The target is Immunity protein 53 from Mycobacteriales, or possibly one domain of it. The site is a mostly β-strand surface where aromatic and aliphatic side chains lie among acidic residues and flanking loops.

Target sequence: MSDDTEVLSTDARLRGHVFYVDGDWFFDVDWVRPDGTRDTDINSYEYGLIDPGPDPRLSGMRIVERIISEFDEKYRDLPYGSPRP

Starting antibody Fv: VH: EVQLQESGPSLVKPSQTLSLTCSVTGDSDREYMLSWIRKFPGNKLEYMGYIRDDGRKHYHPSLKSRISITRDTSKNQYYLQLNSVTTEDTATYYCASAPGRVWGAGTTVTVSS VL: DIVLTQSPATLSVTPGDSVSLSCRASQSVGNQLHWYQQKSHESPRLLIKYYSQTLSGIPSRFSGSGSGTDFTLSINSVETEDFGMYFCQQLYGFDFTFGGGTKLEIK

The predicted pose of the binder on its target:
Amino acid sequence: MSDDTEVLSTDARLRGHVFYVDGDWFFDVDWVRPDGTRDTDINSYEYGLIDPGPDPRLSGMRIVERIISEFDEKYRDLPYGSPRP
Amino acid sequence: EVQLQESGPSLVKPSQTLSLTCSVTGDSDREYMLSWIRKFPGNKLEYMGYIRDDGRKHYHPSLKSRISITRDTSKNQYYLQLNSVTTEDTATYYCASAPGRVWGAGTTVTVSS
Amino acid sequence: DIVLTQSPATLSVTPGDSVSLSCRASQSVGNQLHWYQQKSHESPRLLIKYYSQTLSGIPSRFSGSGSGTDFTLSINSVETEDFGMYFCQQLYGFDFTFGGGTKLEIK
């Protein structure tokens, strides 16, 4: 599975995507470095397991969209690398 | 089938760095999310963090100032370092595949003067 | 942080009894609740994922139920091999917290 589907925050500091590992679906909402790459050396803003179901990729993208929308509305002033409140 | 085995010292002095290795054997074509988990005296489990095959790391917030999880893909080995240990870090340490389907046998580490 | 509270801490039963073990989350974890068994001198074993899905090879006497914040592991007719520790784990939040465990012991 590639990173073809991703969601960015308005300020491009967060990038969300969905991925599959060893039989389970997960989502990441990662902090993005100034050079546009995901910061894999610090904790994600949010990360979790996705319920199985008829379309776990879509379910995960809905979760990511909701988290990023919340960030854009409420948490734009958080310092880089902060966890989701 | 994938098999995991922890190795490292059984005794570490306070303020030193605890270093453990997880060796992975067996056939697998899938991506790994290799986790470190510890069990304290009194049967409490703590998820310490993970590393994925693409280099993504995630650490428990209480440990992030002193933990490092790394990998060497050429040796199929994963490493845990925990800096500045105290007696409260005495535990049995496990490596596990996420979502916890395969666990190593565990290695007991005592932090004592 | 998501805190998981397991109760009771110890459950003493006779083989053949049916039991229920509770796991309560401090906030909703959806369906992202796993159950593990750990017998003496063994590594943990994943019994149930997504609160209710038993893994292949797990005896049918084990089942899980619940939703959101309140989850239950049920063992119908406990066998002597079932004694040991039981842990819940949430995988909704990034820290993947475990509960404090329930010890199932012979009466």

Numbering is sequential along each chain. Antibody residues are marked VH or VL, and unmarked residues belong to the target. All structures, and all judgements of whether binding rises, falls or holds, are computed rather than measured. Each round is compared with the reference, the best design so far, which is replaced only when a variant improves on it.

## Round 1

With VH Tyr59→Asn + VL Tyr50→Trp + VL Gln53→Glu, predicted affinity decreases. In the reference, the VH Tyr59 backbone hydrogen-bonds to Asn43, while VL Tyr50 hydrogen-bonds to Asp24 and rests on Leu49, Asp51 and Pro52. VL Gln53 grazes Pro52. The variant cannot be placed reliably, but losing the VL Tyr50 hydroxyl or adding negative charge near an acidic surface could be responsible.

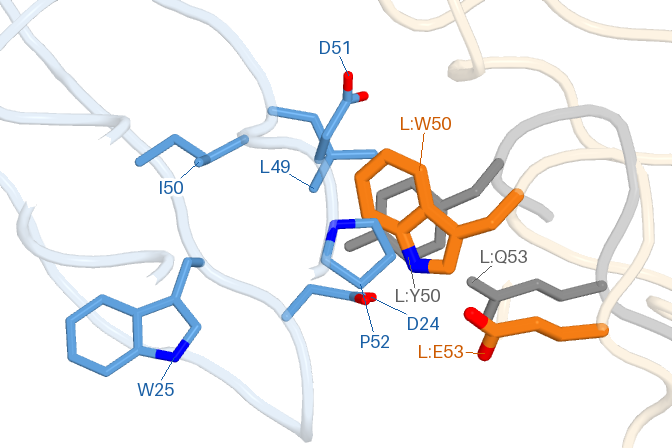
VL Tyr50→Trp and VL Gln53→Glu near Asp24, Leu49, Asp51 and Pro52, with old side chains gray, new ones orange and target residues blue. The close-ups each come from a single predicted structure, whose polar contacts are dashed; only those that persist from model to model count as bonds in the text.

## Round 2

VH Arg52→Pro + VH Gly55→Phe + VH Pro99→Lys decreases predicted affinity. VH Arg52 lies against Phe19 and forms a salt bridge with Asp28, VH Gly55 skims Thr40, and VH Pro99 contacts Asp24. No dependable binding mode emerges for the variant. Proline cannot pair with Asp28 and may distort CDR-H2, although the other changes could also contribute.

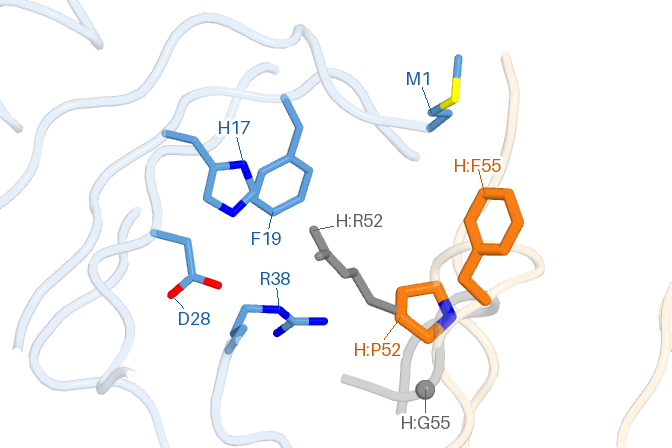
VH Arg52→Pro and VH Gly55→Phe beside Phe19, Asp28 and Arg38.

## Round 3

For VL Gly93→Phe + VL Phe94→Arg, predicted affinity increases greatly. In CDR-L3, the glycine hardly reaches the target, whereas VL Phe93 packs against Phe27, Glu46 and Arg84. VL Arg94 gives up its predecessor's packing on Pro83 but keeps that on Tyr47, forms a salt bridge with Glu46, and hydrogen-bonds to the Tyr47 and Arg84 backbones. Filling space and pairing an acidic side chain probably both help, though their shares are unresolved. This variant becomes the reference.

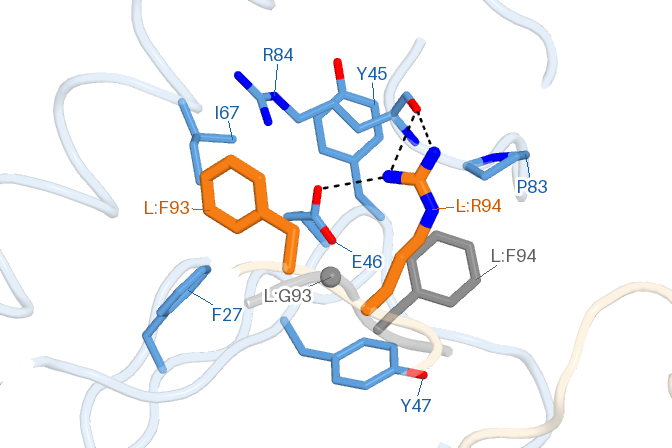
VL Gly93→Phe and VL Phe94→Arg with Phe27, Glu46, Tyr47 and Arg84.

## Round 4

Predicted affinity decreases with VH Gly55→Pro + VH His58→Leu. VH Leu58 still contacts Asn43 and Tyr47 but cannot reproduce the histidine's hydrogen bonding to Ser44, a plausible cost. VH Pro55 stays as peripheral as the glycine, though it may constrain CDR-H2.

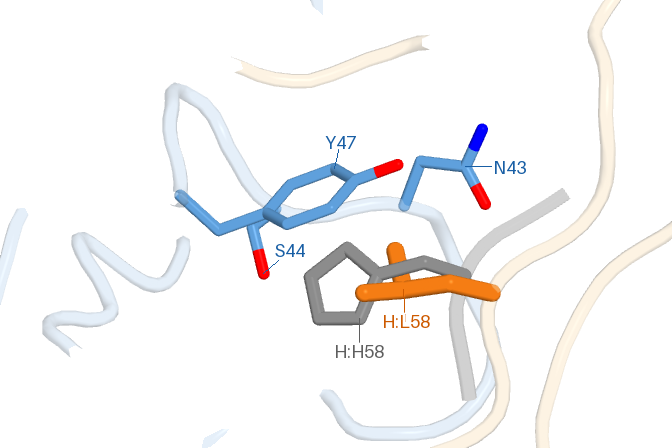
VH His58→Leu next to Asn43, Ser44 and Tyr47.

## Round 5

VH Tyr59→Asn + VL Leu91→Ile + VL Phe96→Tyr brings a large decrease in predicted affinity. In the reference, VH Tyr59 bonds to Asn43 through its backbone, VL Leu91 meets Leu49 through both side chain and backbone, and VL Phe96 sits against Phe26, Tyr47 and Gly48. The variant's position is uncertain. A β-branched side chain or an added hydroxyl may fit poorly in this nonpolar patch.

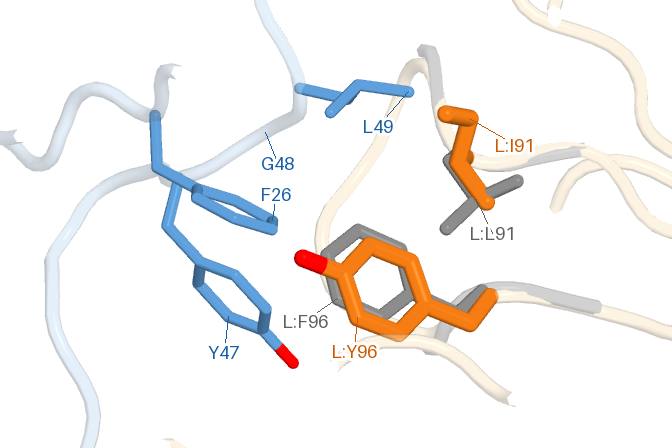
VL Phe96→Tyr and VL Leu91→Ile, laid onto the reference pose, with Phe26, Tyr47, Gly48 and Leu49.

## Round 6

After VH Gly55→Ser + VH Arg56→Tyr, predicted affinity decreases sharply. VH Arg56 forms salt bridges with Asp28 and Asp30. The tyrosine hydrogen-bonds to Asp30 and contacts Arg38 and Thr40, but carries no charge. VH Ser55 remains marginal to the interface, so lost charge pairing is the likelier explanation.

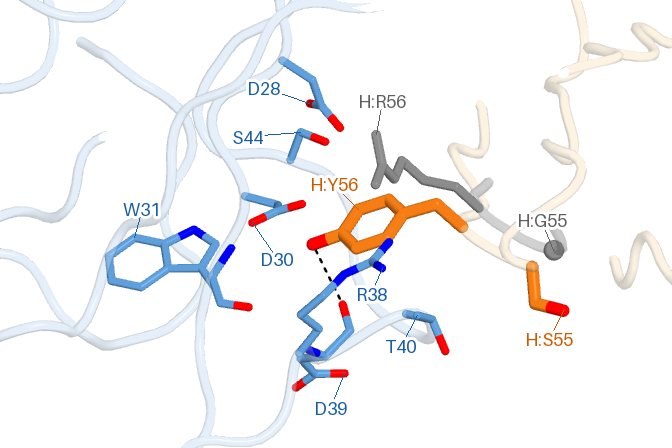
VH Arg56→Tyr and VH Gly55→Ser near Asp28, Asp30, Arg38 and Thr40.

## Round 7

The single change VH Pro99→Ile increases predicted affinity. The CDR-H3 proline rests on Phe26, while isoleucine reaches Asp24 and Leu49. The longer nonpolar side chain appears to cover the hydrophobic surface better, although hydrogen bonds elsewhere also rearrange. The change is carried forward.

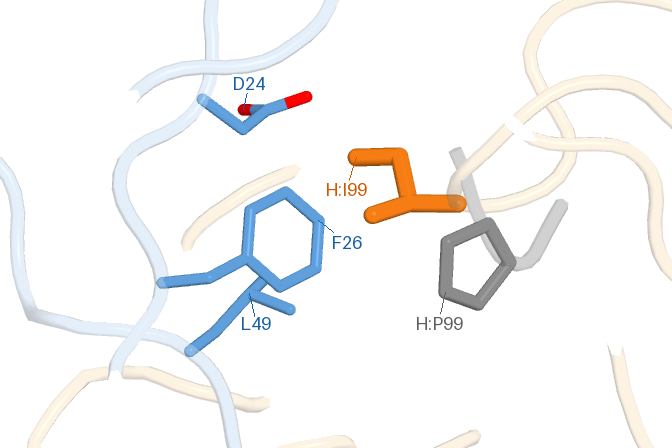
VH Pro99→Ile among Asp24, Phe26 and Leu49.

## Round 8

VH Arg52→Val + VH Lys57→Gln strongly decreases predicted affinity. Valine loses the salt bridge to Asp28 and scarcely reaches Phe19, and nearby VH Arg56 lets go of Asp30. VH Gln57 gains a hydrogen bond to the Thr40 backbone, which the lysine only brushes, but this seems a poor exchange for the lost charge pairs.

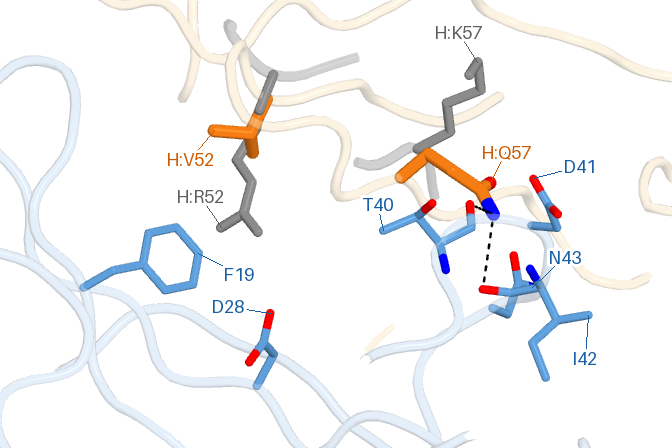
VH Arg52→Val and VH Lys57→Gln with Phe19, Asp28 and Thr40.

## Round 9

With VL Tyr92→Phe, predicted affinity is essentially unchanged. The tyrosine only grazes Phe27 and Tyr47 to Leu49, and phenylalanine makes no persistent contact, so the hydroxyl appears dispensable. The reference keeps tyrosine.

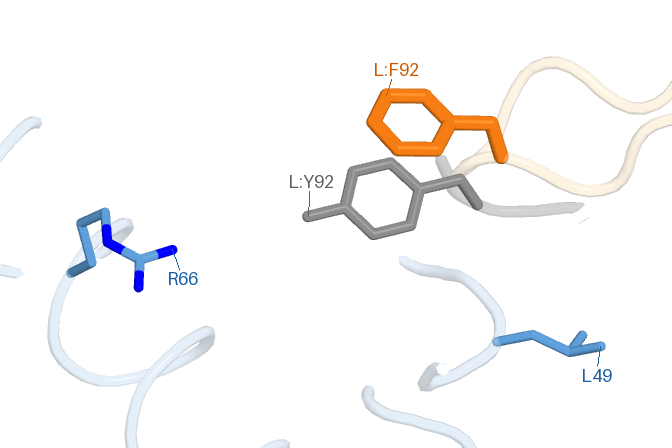
VL Tyr92→Phe near Leu49 and Arg66.

## Round 10

A large decrease in predicted affinity follows VL Leu91→Pro + VL Arg94→Pro. VL Pro91 still touches Leu49 but loses the backbone hydrogen bond to it. VL Pro94 disengages from Glu46, Tyr47 and Arg84, and VL Phe93 leaves Phe27. Proline lacks an amide hydrogen and restricts the backbone, which probably disrupts the pairing of CDR-L3 with the target strand.

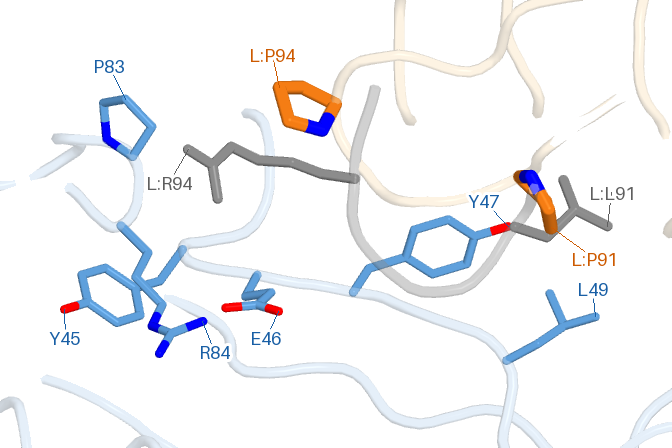
VL Leu91→Pro and VL Arg94→Pro along Glu46, Tyr47, Leu49 and Arg84.

## Round 11

For VH Tyr32→Asp + VL Tyr50→Pro + VL Phe93→Glu, predicted affinity decreases greatly. VH Asp32 contacts Val21 instead of Asp22, and VL Pro50 keeps Leu49 but loses Asp24 and Pro52. VL Glu93 abandons Phe27 and Glu46. Lost aromatic packing and repulsion from the acidic site may both matter.

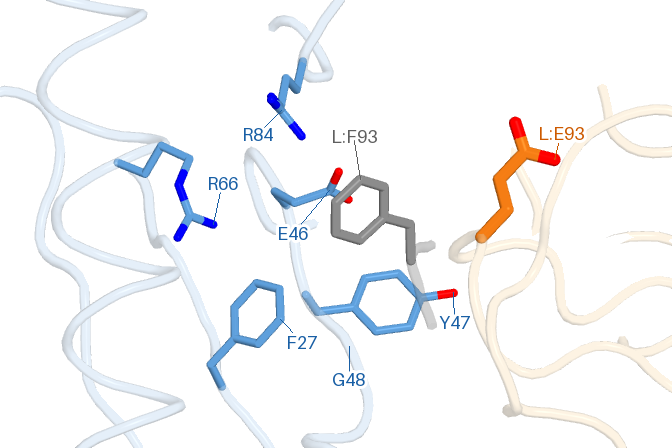
VL Phe93→Glu beside Phe27, Glu46 and Tyr47.

## Round 12

Predicted affinity decreases with VH Arg56→Ile + VL Tyr50→Met. Isoleucine lies against Asp30, Arg38 and Thr40, without the arginine's salt bridge to Asp30 or its hydrogen bonds to Asp39, Ile42 and Ser44. Methionine keeps Leu49 but loses the hydrogen bond to Asp24. Nonpolar contact apparently does not compensate for these polar interactions.

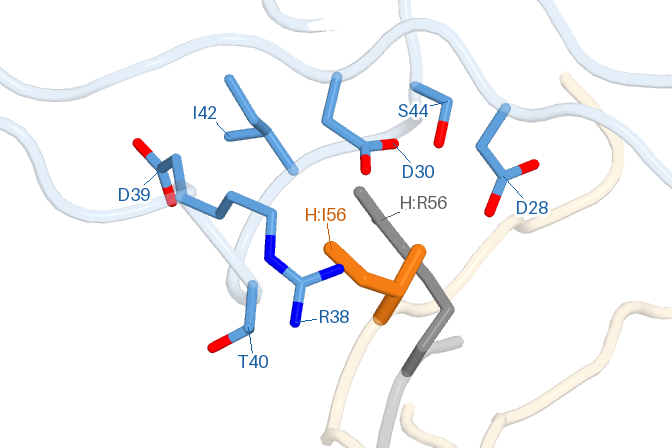
VH Arg56→Ile with Asp30, Arg38, Thr40 and Ser44.

## Round 13

With VH Tyr50→Arg + VL Gln53→Phe + VL Tyr92→Phe, predicted affinity increases. VH Arg50 packs against Tyr47 and VL Phe53 against Pro52, where the earlier side chains make only glancing contact. VL Phe92 stays off the target and was neutral alone, so the gain probably comes from one or both of the others. Arginine may also suit the acidic surroundings, although it forms no salt bridge. All three changes enter the reference.

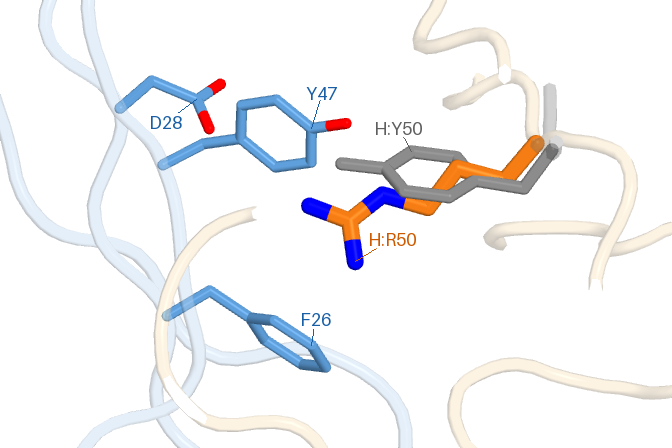
VH Tyr50→Arg near Phe26, Asp28 and Tyr47.

## Round 14

VH Met33→Leu + VH Arg50→Tyr + VL Leu91→Val markedly decreases predicted affinity. VH Leu33 still contacts Val21 and Phe26, VH Tyr50 contacts Tyr47, and VL Val91 packs on Leu49 and bonds to its backbone. VL Phe53 leaves Pro52 and VL Phe93 leaves Ile63, but the contacts do not readily explain so large an effect.

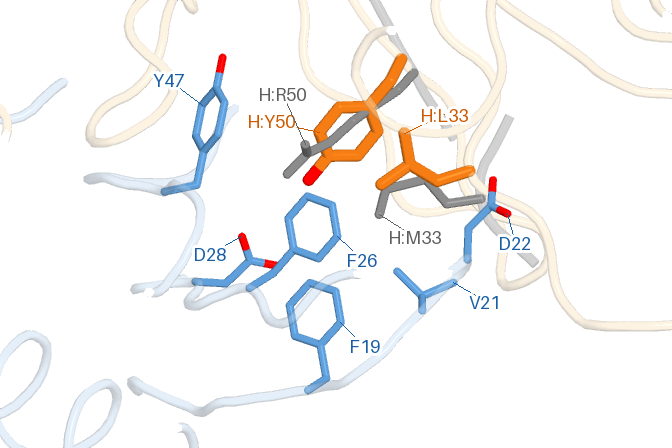
VH Met33→Leu and VH Arg50→Tyr with Val21, Phe26 and Tyr47.

## Round 15

VL Gly30→Leu + VL Asn31→Gln + VL Leu33→Pro leaves predicted affinity about level. VL Gln31 contacts Asp51 as the asparagine does, VL Leu30 only just reaches it, and VL position 33 stays away from the target. This edge of CDR-L1 seems tolerant, and the reference stands.

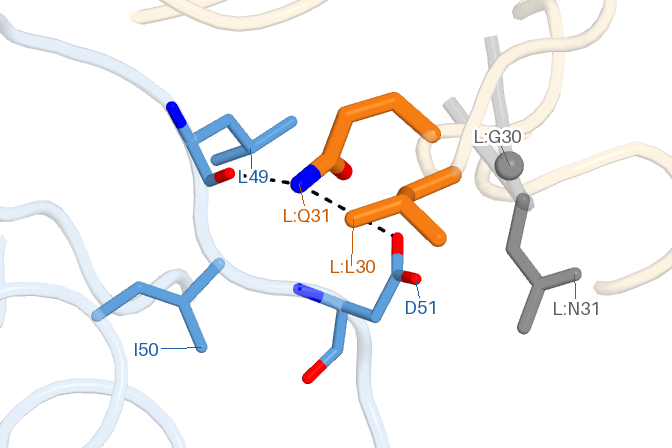
VL Asn31→Gln and VL Gly30→Leu near Leu49, Ile50 and Asp51.

## Round 16

With VH Met33→Leu + VL Leu91→Val, predicted affinity decreases steeply. The pair is therefore unfavorable even with VH Arg50 retained. Both side chains keep their partners, but VL Phe93 loses Ile63 and VL Phe96 shifts from Tyr47 to Gly48. A subtle mismatch in shape is possible, though neither change is isolated.

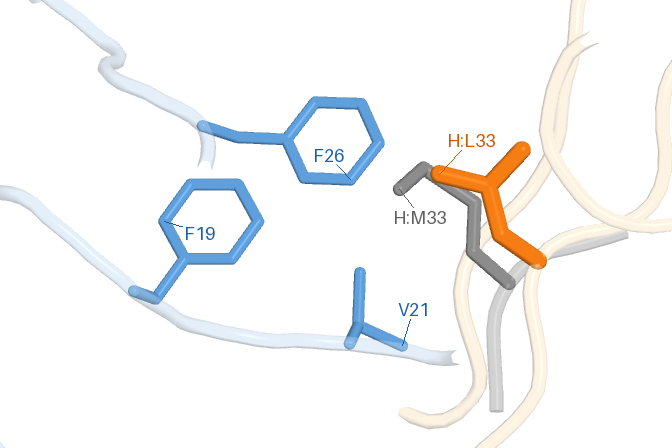
VH Met33→Leu beside Phe19, Val21 and Phe26.

## Round 17

Predicted affinity decreases greatly for VH His58→Lys + VL Phe93→Asn + VL Arg94→Ser. The replaced residues hydrogen-bond to Ser44, cover Phe27, Tyr47 and Ile63, and pair with Glu46. The variant has no reliable modelled placement, but small polar side chains in CDR-L3 would be unlikely to preserve that packing and charge pairing.

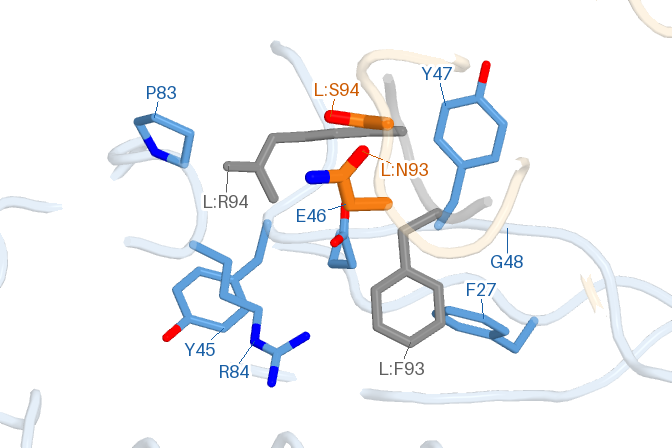
VL Phe93→Asn and VL Arg94→Ser with Phe27, Glu46, Tyr47 and Arg84.

## Round 18

VH Met33→Leu + VH Arg101→Tyr + VL Lys49→Arg decreases predicted affinity. VH Leu33 keeps Phe26 but loses Val21. VH Tyr101 exchanges a salt bridge with Asp22 for a hydrogen bond to Asp24, and framework VL Arg49 fails to keep the lysine's salt bridge with Asp24. Weaker pairing with these aspartates is a plausible cause.

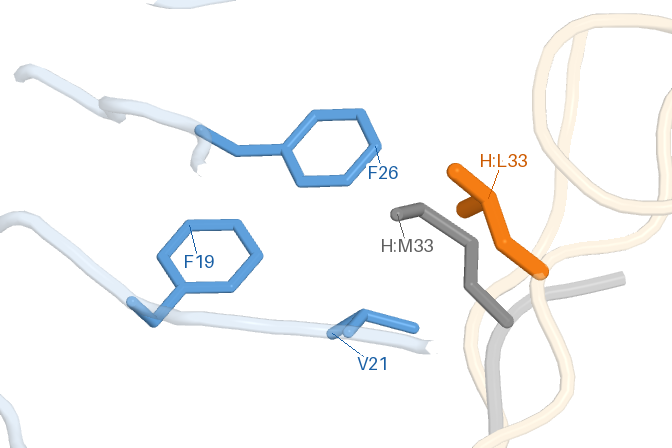
VH Met33→Leu against Phe19, Val21 and Phe26.

## Final design and site preferences

The best design is that of round 13, with a confidently modelled interface and far higher predicted affinity than the start. It carries VH Tyr50→Arg + VH Pro99→Ile + VL Gln53→Phe + VL Tyr92→Phe + VL Gly93→Phe + VL Phe94→Arg.

Final sequences: VH: EVQLQESGPSLVKPSQTLSLTCSVTGDSDREYMLSWIRKFPGNKLEYMGRIRDDGRKHYHPSLKSRISITRDTSKNQYYLQLNSVTTEDTATYYCASAIGRVWGAGTTVTVSS VL: DIVLTQSPATLSVTPGDSVSLSCRASQSVGNQLHWYQQKSHESPRLLIKYYSFTLSGIPSRFSGSGSGTDFTLSINSVETEDFGMYFCQQLFFRDFTFGGGTKLEIK

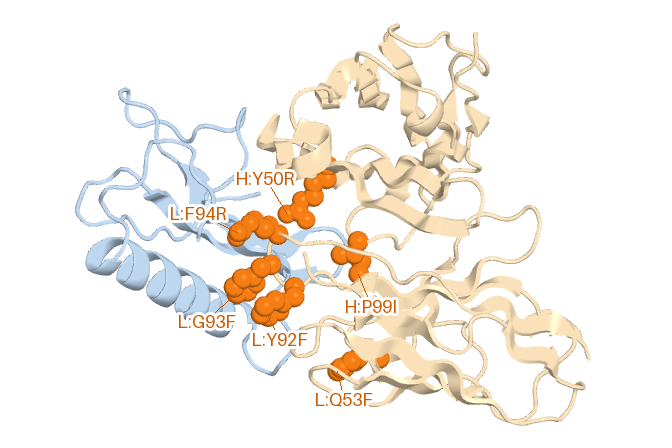
The final complex, with the target pale blue, the antibody pale orange and side chains that differ from the start as orange spheres.

The predictions favor close packing on the target's nonpolar residues, although most of the evidence comes from combined changes. VL Phe93 covers Phe27 and Ile63, VH Ile99 and VL Leu91 meet Leu49, and VH Met33 lies on Val21 and Phe26. VL Phe96 and VH Arg50 contact Tyr47, and VL Phe53 covers Pro52.

Around this core they favor basic side chains facing acidic ones: VL Arg94 with Glu46, VH Arg52 with Asp28, VH Arg56 with Asp30, VH Arg101 with Asp22 and VL Lys49 with Asp24. Hydrogen-bonding rings suit VL Tyr50, opposite Asp24, and VH His58, opposite Ser44.

They disfavor variants that neutralize those arginines, add acidic residues, or put proline where CDR-L3 pairs with the target backbone. Even conservative replacements of VH Met33 and VL Leu91 appear only in variants of lower predicted affinity, whereas VL positions 30, 31, 33 and 92 tolerate the changes tried.